User: The target is an archaeal SUF system NifU family Fe-S cluster assembly protein.

Target sequence: MSEQDQLTEEQEIYKENIIDHYKNPHNKCKLKNSTHTEKGINPMCGDHIVIYLHVTNDTITDVSFEGDGCAISQASISLLTDAIKGKKVTDALKLTESDIYELLGIPISHTRRKCALLSLTTLKKALE

Starting binder: QKYKDMSDEELDEMVDKFYGGGYPIAVKKGIPKEDAEEFDLFQLSYPEASKEELKKLFKEWVKSR

Predicted complex (target, then binder):
Amino acid sequence: MSEQDQLTEEQEIYKENIIDHYKNPHNKCKLKNSTHTEKGINPMCGDHIVIYLHVTNDTITDVSFEGDGCAISQASISLLTDAIKGKKVTDALKLTESDIYELLGIPISHTRRKCALLSLTTLKKALE
Amino acid sequence: QKYKDMSDEELDEMVDKFYGGGYPIAVKKGIPKEDAEEFDLFQLSYPEASKEELKKLFKEWVKSR
């Protein structure tokens, strides 16, 4: 087993945070007064989400999601919704793949990349 | 289908089919949600393991339970 297959102590904390956000997601509900709604699907893994946004004066005043999928995809959208609540649309659109990897905090293999980024691609599509 | 009831070959097949996050597809194909979830969470500990490394680790984990 290579050294790259083991998590550091810091990465173990991030893994537990992923599990917590998967089991106890933040902002997982329908938003009745949404101004933007967007569905995201990862057909290779079967992950799916719907993001709901309420935007007022270029500010994301509320955000929620529904969905089902692997722990990485669901924790990613749970973490992202926390990160963008109260943020300007223009600032949310500046988020990068690197920002998502930082939220997750563990290495994301090439095969798990689409799971991790479903949240961000769906958000950016919702804001177009 | 509980992992403890699966042969080594069936466990390898699960890894082959769902390596890298096939959890919702596994549930659609009749793997119990609890088992699919356990495999998904197991993968988080080994984010850079090759498929073959993961097969070995997963079988060891199943047998140690």
């Amino acid at each position: 087993m290579s050294e790259q297959d083991q998590l550091t102590e810091e990465q173990e904390i991030y893994k537990e945070n992923i599990i917590d956000h998967y089991k106890n997601p933040h902002n997982k509900c329908k938003l009745k007064n949404s101004t933007h709604t967007e569905k995201g699907i990862n057909p290779m893994c079967g992950d799916h989400i719907v993001i709901y946004l309420h935007v007022t004066n270029d500010t994301i005043t509320d955000v929620s999601f529904e969905g089902d999928g692997c722990a990485i995809s669901q924790a990613s959208i749970s973490l992202l919704t926390d990160a963008i609540k109260g943020k300007k649309v223009t600032d949310a659109l500046k988020l990068t793949e690197s920002d998502i990897y930082e939220l997750l905090g563990i290495p994301i293999s090439h095969t798990r990349r689409k799971c991790a980024l479903l949240s961000l691609t769906t958000l950016k599509k919702a804001l177009e | 289908q509980k992992y403890k009831d699966m042969s080594d070959e069936e466990l390898d097949e699960m890894v082959d089919k769902f390596y890298g996050g096939g959890y919702p597809i596994a549930v659609k194909k009749g793997i119990p949600k609890e088992d699919a979830e356990e495999f998904d969470l197991f993968q988080l500990s080994y984010p850079e393991a090759s498929k073959e490394e993961l097969k070995k680790l997963f079988k060891e984990w199943v047998k140690s339970r």

Model: Every structure and binding effect discussed here is computed rather than measured.

User: What happens with the binder replacement serine 45 to phenylalanine?

Model: The predicted effect is strongly negative. Ser45, in the binder's third helix, hydrogen-bonds to the target's Lys15, and with phenylalanine there is no reliable bound structure. The ring cannot make that bond and may be too bulky.

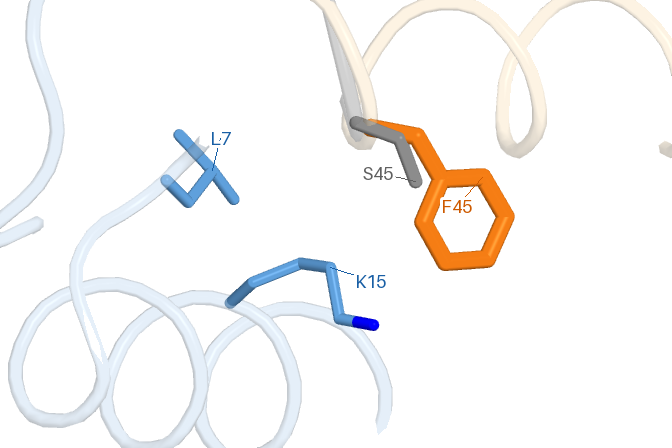
Serine 45 to phenylalanine near the target's Leu7 and Lys15, with the old side chain gray, the new one orange and target residues blue. In every panel, a dashed line is a polar contact in that particular model; the text counts only contacts that most of the models share.

User: And isoleucine 25 to glutamate?

Model: Predicted affinity is lower. Ile25, in the second helix, rests against the target's Cys45, while the variant cannot be placed with confidence. A charge probably suits this nonpolar contact poorly.

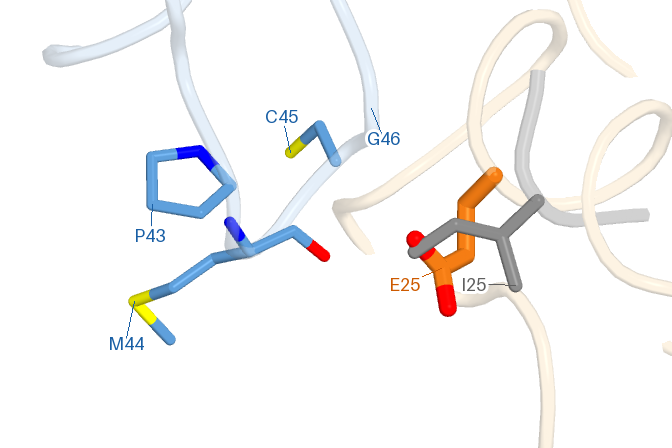
Isoleucine 25 to glutamate, overlaid on the earlier pose, beside the target's Met44, Cys45 and Gly46.

User: What about glutamine 43 to methionine with leucine 44 to phenylalanine?

Model: This variant is far less likely to bind, by the model. In the third helix, Gln43 only grazes the target's Arg112, but Leu44 nestles among the target's Lys15, Ile18, Ile19 and Ile72. No dependable pose remains. Crowding of that greasy patch is plausible, though the round does not separate the replacements.

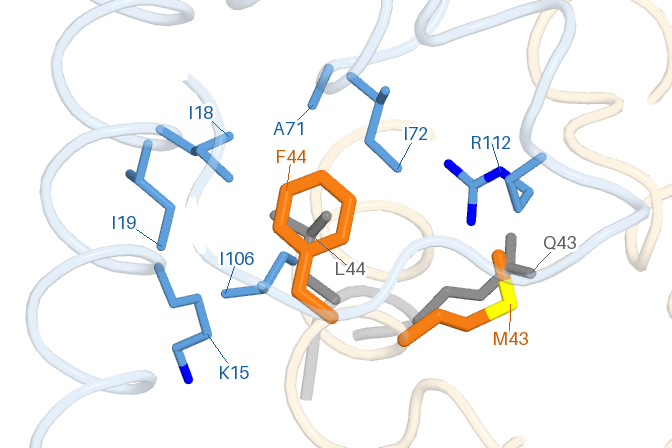
Leucine 44 to phenylalanine and glutamine 43 to methionine, with the target's Ile18, Ile19, Ile72 and Arg112.

User: How do phenylalanine 18 to isoleucine and glycine 20 to asparagine fare?

Model: The pair is superior by the score and becomes the current lead. Binder position 18, in the first helix, has no lasting target contact either way. In the following loop, Gly20's backbone hydrogen bond to the target's Arg112 gives way to a faint touch between Asn20 and the target's Met44. The binder's Tyr46 also leaves the target's Met1. These contacts do not explain the gain.

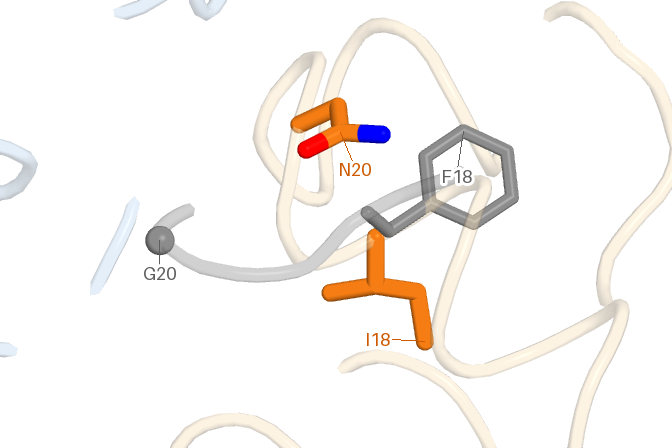
Glycine 20 to asparagine and phenylalanine 18 to isoleucine, with the old binder overlaid on the new pose and no target residue near enough to draw.

User: What comes of leucine 44 to lysine plus serine 45 to tyrosine?

Model: Predicted affinity is much lower, and the current lead stays. Leucine's packing and serine's bond to the target's Lys15 give way to an uncertain pose. Either a charge among isoleucines or a ring replacing serine could be responsible.

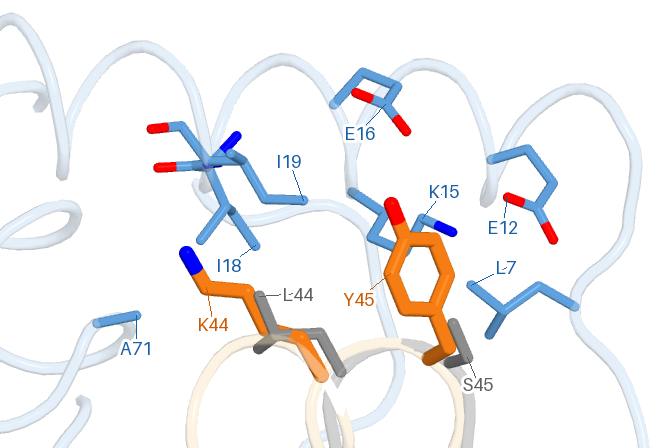
Serine 45 to tyrosine and leucine 44 to lysine, overlaid on the earlier pose, near the target's Lys15, Ile18 and Ile19.

User: And aspartate 40 to serine with alanine 49 to tyrosine?

Model: The result is far inferior by the score. Asp40, in the third helix, touches the target's Cys70, hydrogen-bonds to its Ala71 backbone and forms a salt bridge with its Arg112. Serine keeps only the hydrogen bond. Binder loop position 49, previously free, now meets the target's Asp5. The lost charge pair may matter, but it is not tested alone.

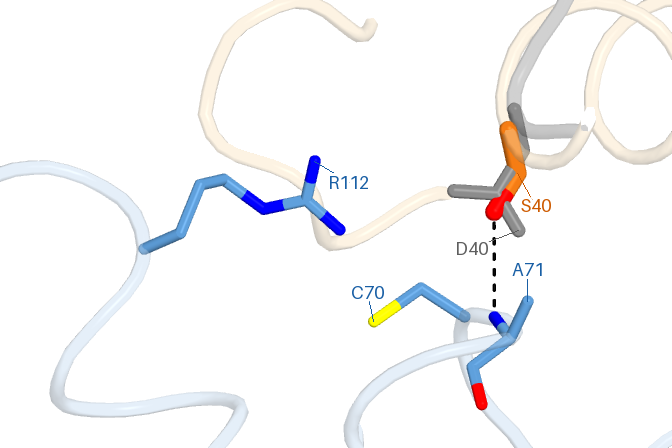
Aspartate 40 to serine beside the target's Cys70, Ala71 and Arg112.

User: What about glutamate 37 to tyrosine with leucine 44 to phenylalanine?

Model: The predicted effect is heavily negative. Glu37, also in the third helix, lies against the target's Tyr22 and hydrogen-bonds to it, while Leu44 fills its greasy patch. The variant has no trustworthy placement. Phe44 again falls under suspicion, though again with a partner.

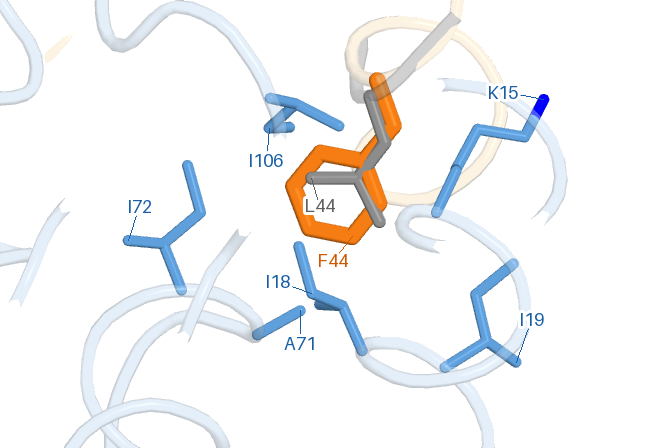
Leucine 44 to phenylalanine among the target's Lys15, Ile18, Ile19 and Ile72.

User: How about tyrosine 23 to alanine and alanine 49 to valine?

Model: By the model, this design is less likely to bind. In the current lead, Tyr23 of the second helix covers the target's Gly69 and Cys70 and hydrogen-bonds to its Tyr22 and Gly69 backbone. Alanine loses all of this, and Val49 merely brushes the target's Met1. Alanine may be too small here.

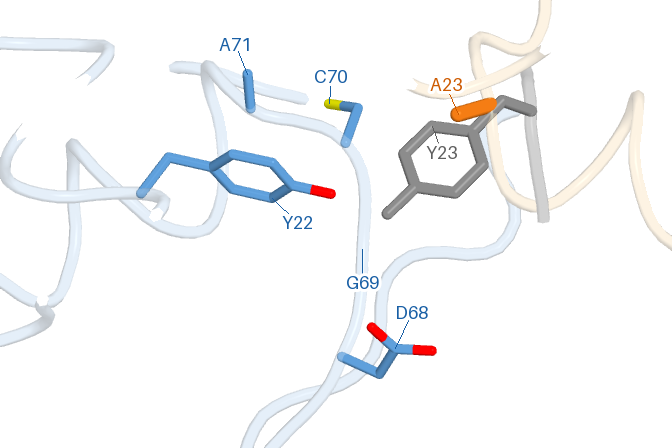
Tyrosine 23 to alanine near the target's Tyr22, Gly69 and Cys70.

User: What does tyrosine 46 to asparagine do?

Model: Predicted affinity is sharply lower. Tyr46, in the loop after the third helix, leans on the target's Asp5, which asparagine hardly reaches. That seems a small loss for such a drop, so the ring may also support the binder's own loop.

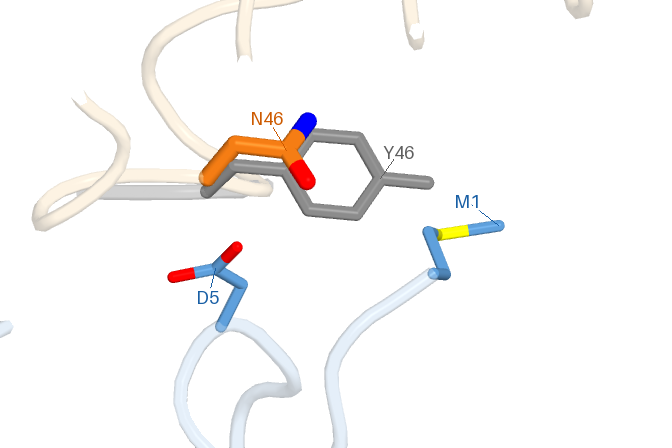
Tyrosine 46 to asparagine near the target's Met1 and Asp5.

User: And tyrosine 23 to isoleucine?

Model: The predicted effect is positive, making this the current lead. Isoleucine gives up both of tyrosine's hydrogen bonds and its contact with the target's Gly69, but still sits against the target's Cys70. Those bonds appear dispensable, and a compact nonpolar group may fit better.

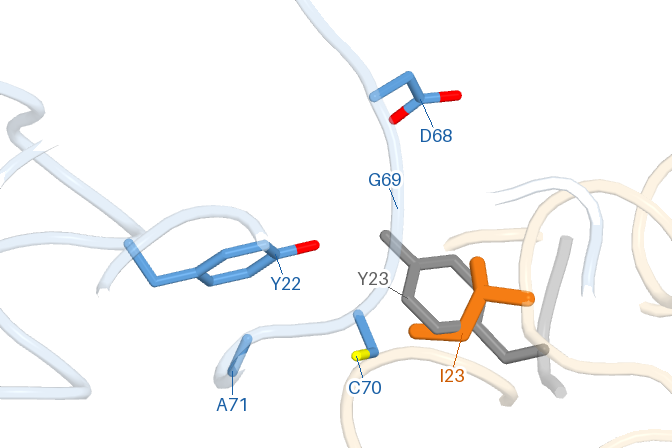
Tyrosine 23 to isoleucine near the target's Tyr22, Gly69 and Cys70.

User: What follows from glutamate 37 to tyrosine with glutamine 43 to aspartate?

Model: The design is much less likely to bind, by the model. Tyr37 still touches the target's Tyr22, but hydrogen-bonds to its Asp68 instead. Asp43 trades glutamine's packing and hydrogen bond with the target's Arg112 for a salt bridge, and the binder's Leu41 gains contact with the target's Tyr22. These reasonable-looking contacts leave the drop unexplained.

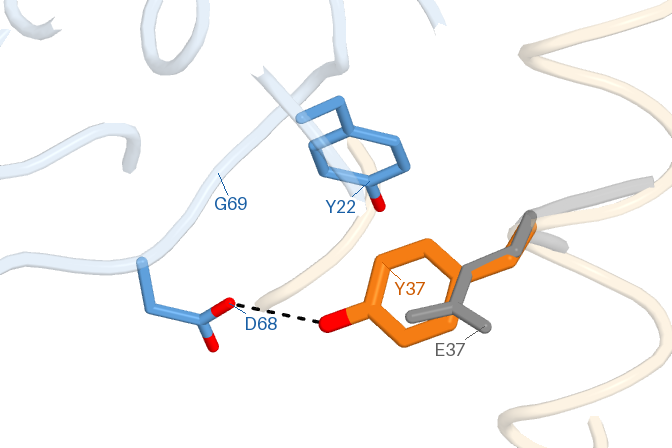
Glutamate 37 to tyrosine beside the target's Tyr22, Asp68 and Gly69.

User: How does leucine 57 to methionine compare?

Model: Predicted affinity is essentially unchanged, so leucine stays. Leu57, in the fourth helix, contacts the target's Met1, which methionine only skims. This contact with the chain's end probably contributes little.

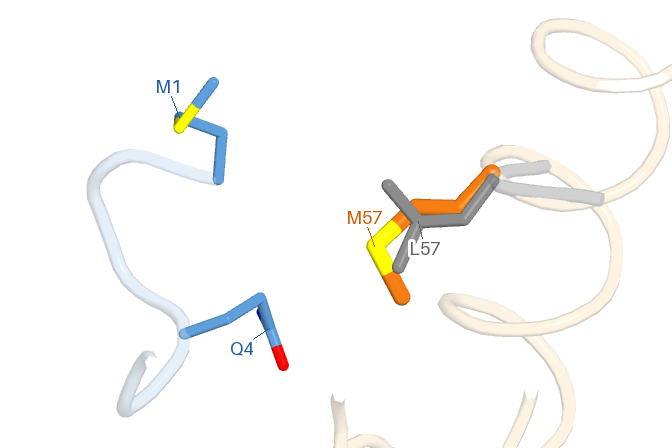
Leucine 57 to methionine near the target's Met1 and Gln4.

User: What about glycine 22 to lysine and proline 24 to histidine?

Model: The pair is inferior by the score. Lys22, in a binder loop, presses on the target's Cys45, which glycine only grazed. Pro24, in the second helix, lies over the target's Gly46 and Gly69, while histidine meets Gly46 and Asp68. The binder's Asn20 gains a hydrogen bond to the target's Thr111, but its Ile25 loses the target's Cys45. Larger side chains may disturb this close fit.

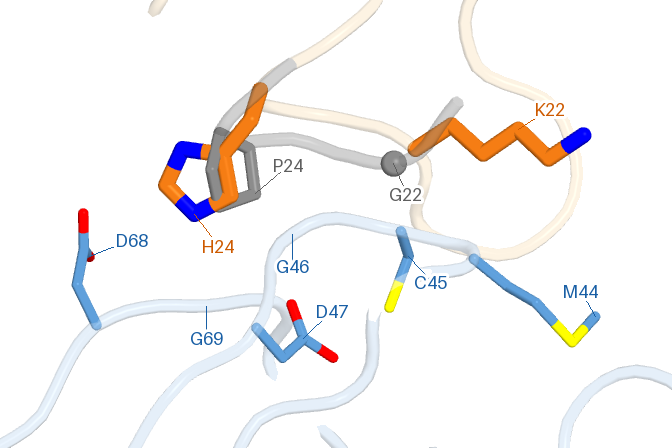
Proline 24 to histidine and glycine 22 to lysine, with the target's Cys45, Gly46, Asp68 and Gly69.

User: And isoleucine 23 to proline with aspartate 40 to serine?

Model: The predicted effect is negative. Pro23 touches the target's Gly69 as well as Cys70, but Ser40 again keeps only the bond to the target's Ala71. Binder residues 19, 21 and 22 gain backbone hydrogen bonds to the target's Arg112 or Cys45. Meanwhile, the binder's Glu37 loses its bond to the target's Tyr22, and Leu44 slips off the target's Ile19. The gains apparently do not cover the losses.

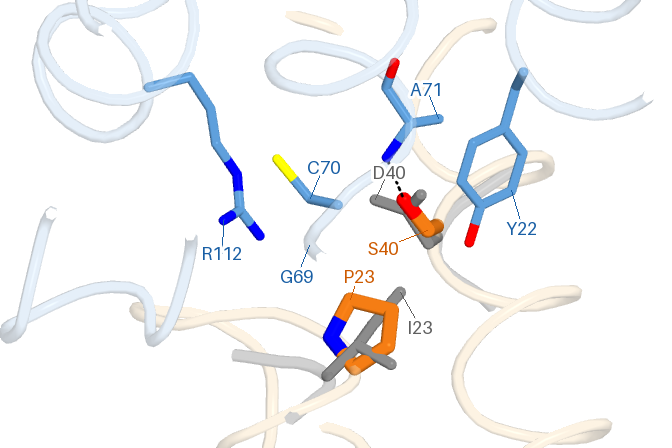
Isoleucine 23 to proline and aspartate 40 to serine, with the target's Gly69, Cys70, Ala71 and Arg112.

User: What does leucine 44 to isoleucine do?

Model: Predicted affinity is far lower. Isoleucine keeps the target's Lys15 and Ile72 but misses its Ile18 and Ile19. The two side chains are equal in size and similarly greasy, so shape is the likely cause: isoleucine branches nearer the backbone.

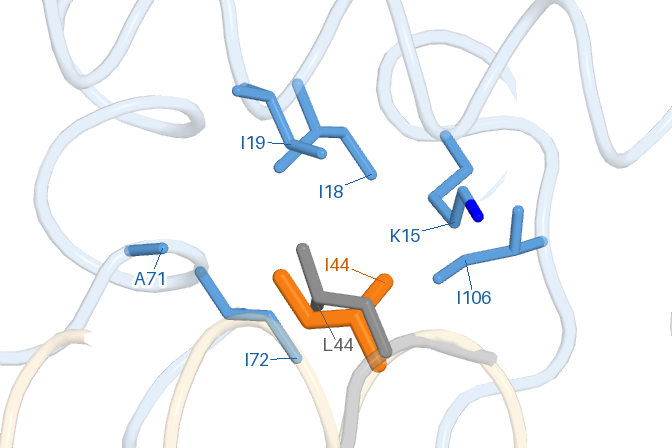
Leucine 44 to isoleucine among the target's Lys15, Ile18, Ile19 and Ile72.

User: And leucine 44 to alanine with serine 45 to glutamine?

Model: By the score, this is greatly inferior, and no convincing complex emerges. Alanine is probably too short for leucine's patch, and glutamine may be too long to reproduce serine's bond to the target's Lys15.

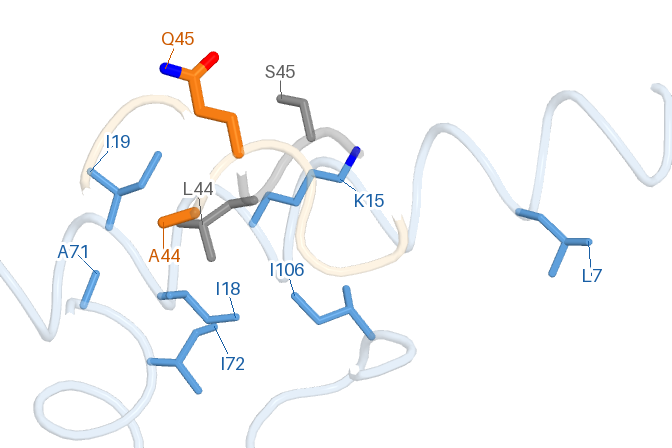
Leucine 44 to alanine and serine 45 to glutamine, with the target's Lys15, Ile18, Ile19 and Ile72.

User: What about aspartate 40 to methionine with tyrosine 46 to valine?

Model: The model makes it much less likely to bind. Met40 retains the target's Cys70 but loses the polar links to its Ala71 and Arg112. Val46 brushes the target's Met1 and Asp5, where tyrosine in the current lead only brushes Asp5. The binder's Gly21 and Gly22 gain backbone bonds, while its Ile23 leaves the target's Cys70. Either replacement could be costly.

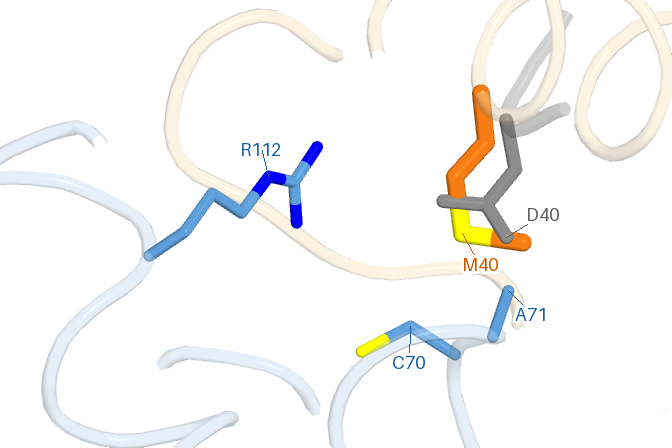
Aspartate 40 to methionine beside the target's Cys70, Ala71 and Arg112.

User: How do glutamine 43 to arginine and glutamate 48 to methionine fare?

Model: Predicted affinity is higher, and this becomes the current lead. Arg43 stays against the target's Arg112, though a hydrogen bond gives way to neighboring positive charges. In the binder's loop, Glu48 sat near the like-charged Asp5 of the target, whereas Met48 lies on the target's Pro107 and Ser109. Exchanging repulsion for packing may explain the gain, but neither replacement is tested alone.

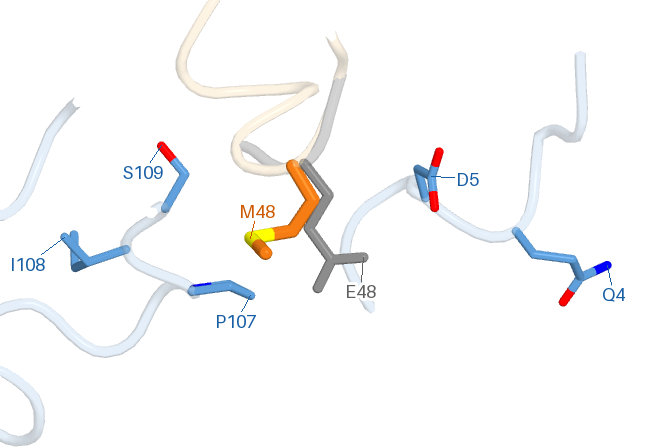
Glutamate 48 to methionine near the target's Asp5, Pro107 and Ser109.

User: Which design is best overall?

Model: The current lead, which is far superior to the start by the score and has a confidently predicted interface. It carries Ile18, Asn20, Ile23, Arg43 and Met48.

Final binder: QKYKDMSDEELDEMVDKIYNGGIPIAVKKGIPKEDAEEFDLFRLSYPMASKEELKKLFKEWVKSR

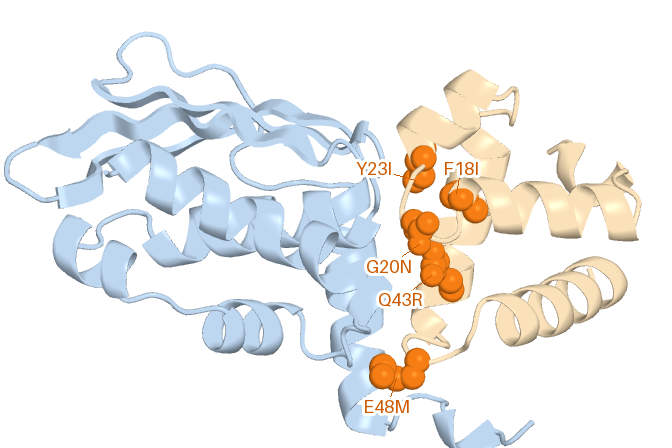
The final complex, with the target pale blue, the binder pale orange and side chains that differ from the start as orange spheres.

User: What does this target want from a binder?

Model: The predictions favor a third helix with leucine at 44, against the target's Ile18, Ile19 and Ile72, and a small polar serine at 45 for its Lys15. They also favor keeping Asp40 for the target's Ala71 and Arg112, and Glu37 for its Tyr22, although those two are only changed in pairs.

In the second helix, compact nonpolar residues suit the target's Cys45, Gly46, Gly69 and Cys70: the binder's Ile23, Pro24 and Ile25. The loop after the third helix does best with Tyr46 and with Met48 on the target's Pro107, the latter alongside Arg43.

The predictions argue against reshaping binder position 44, putting a ring at 45, placing an acid at 25 or shrinking 46. Extra hydrogen bonds or salt bridges alone do not ensure higher predicted affinity.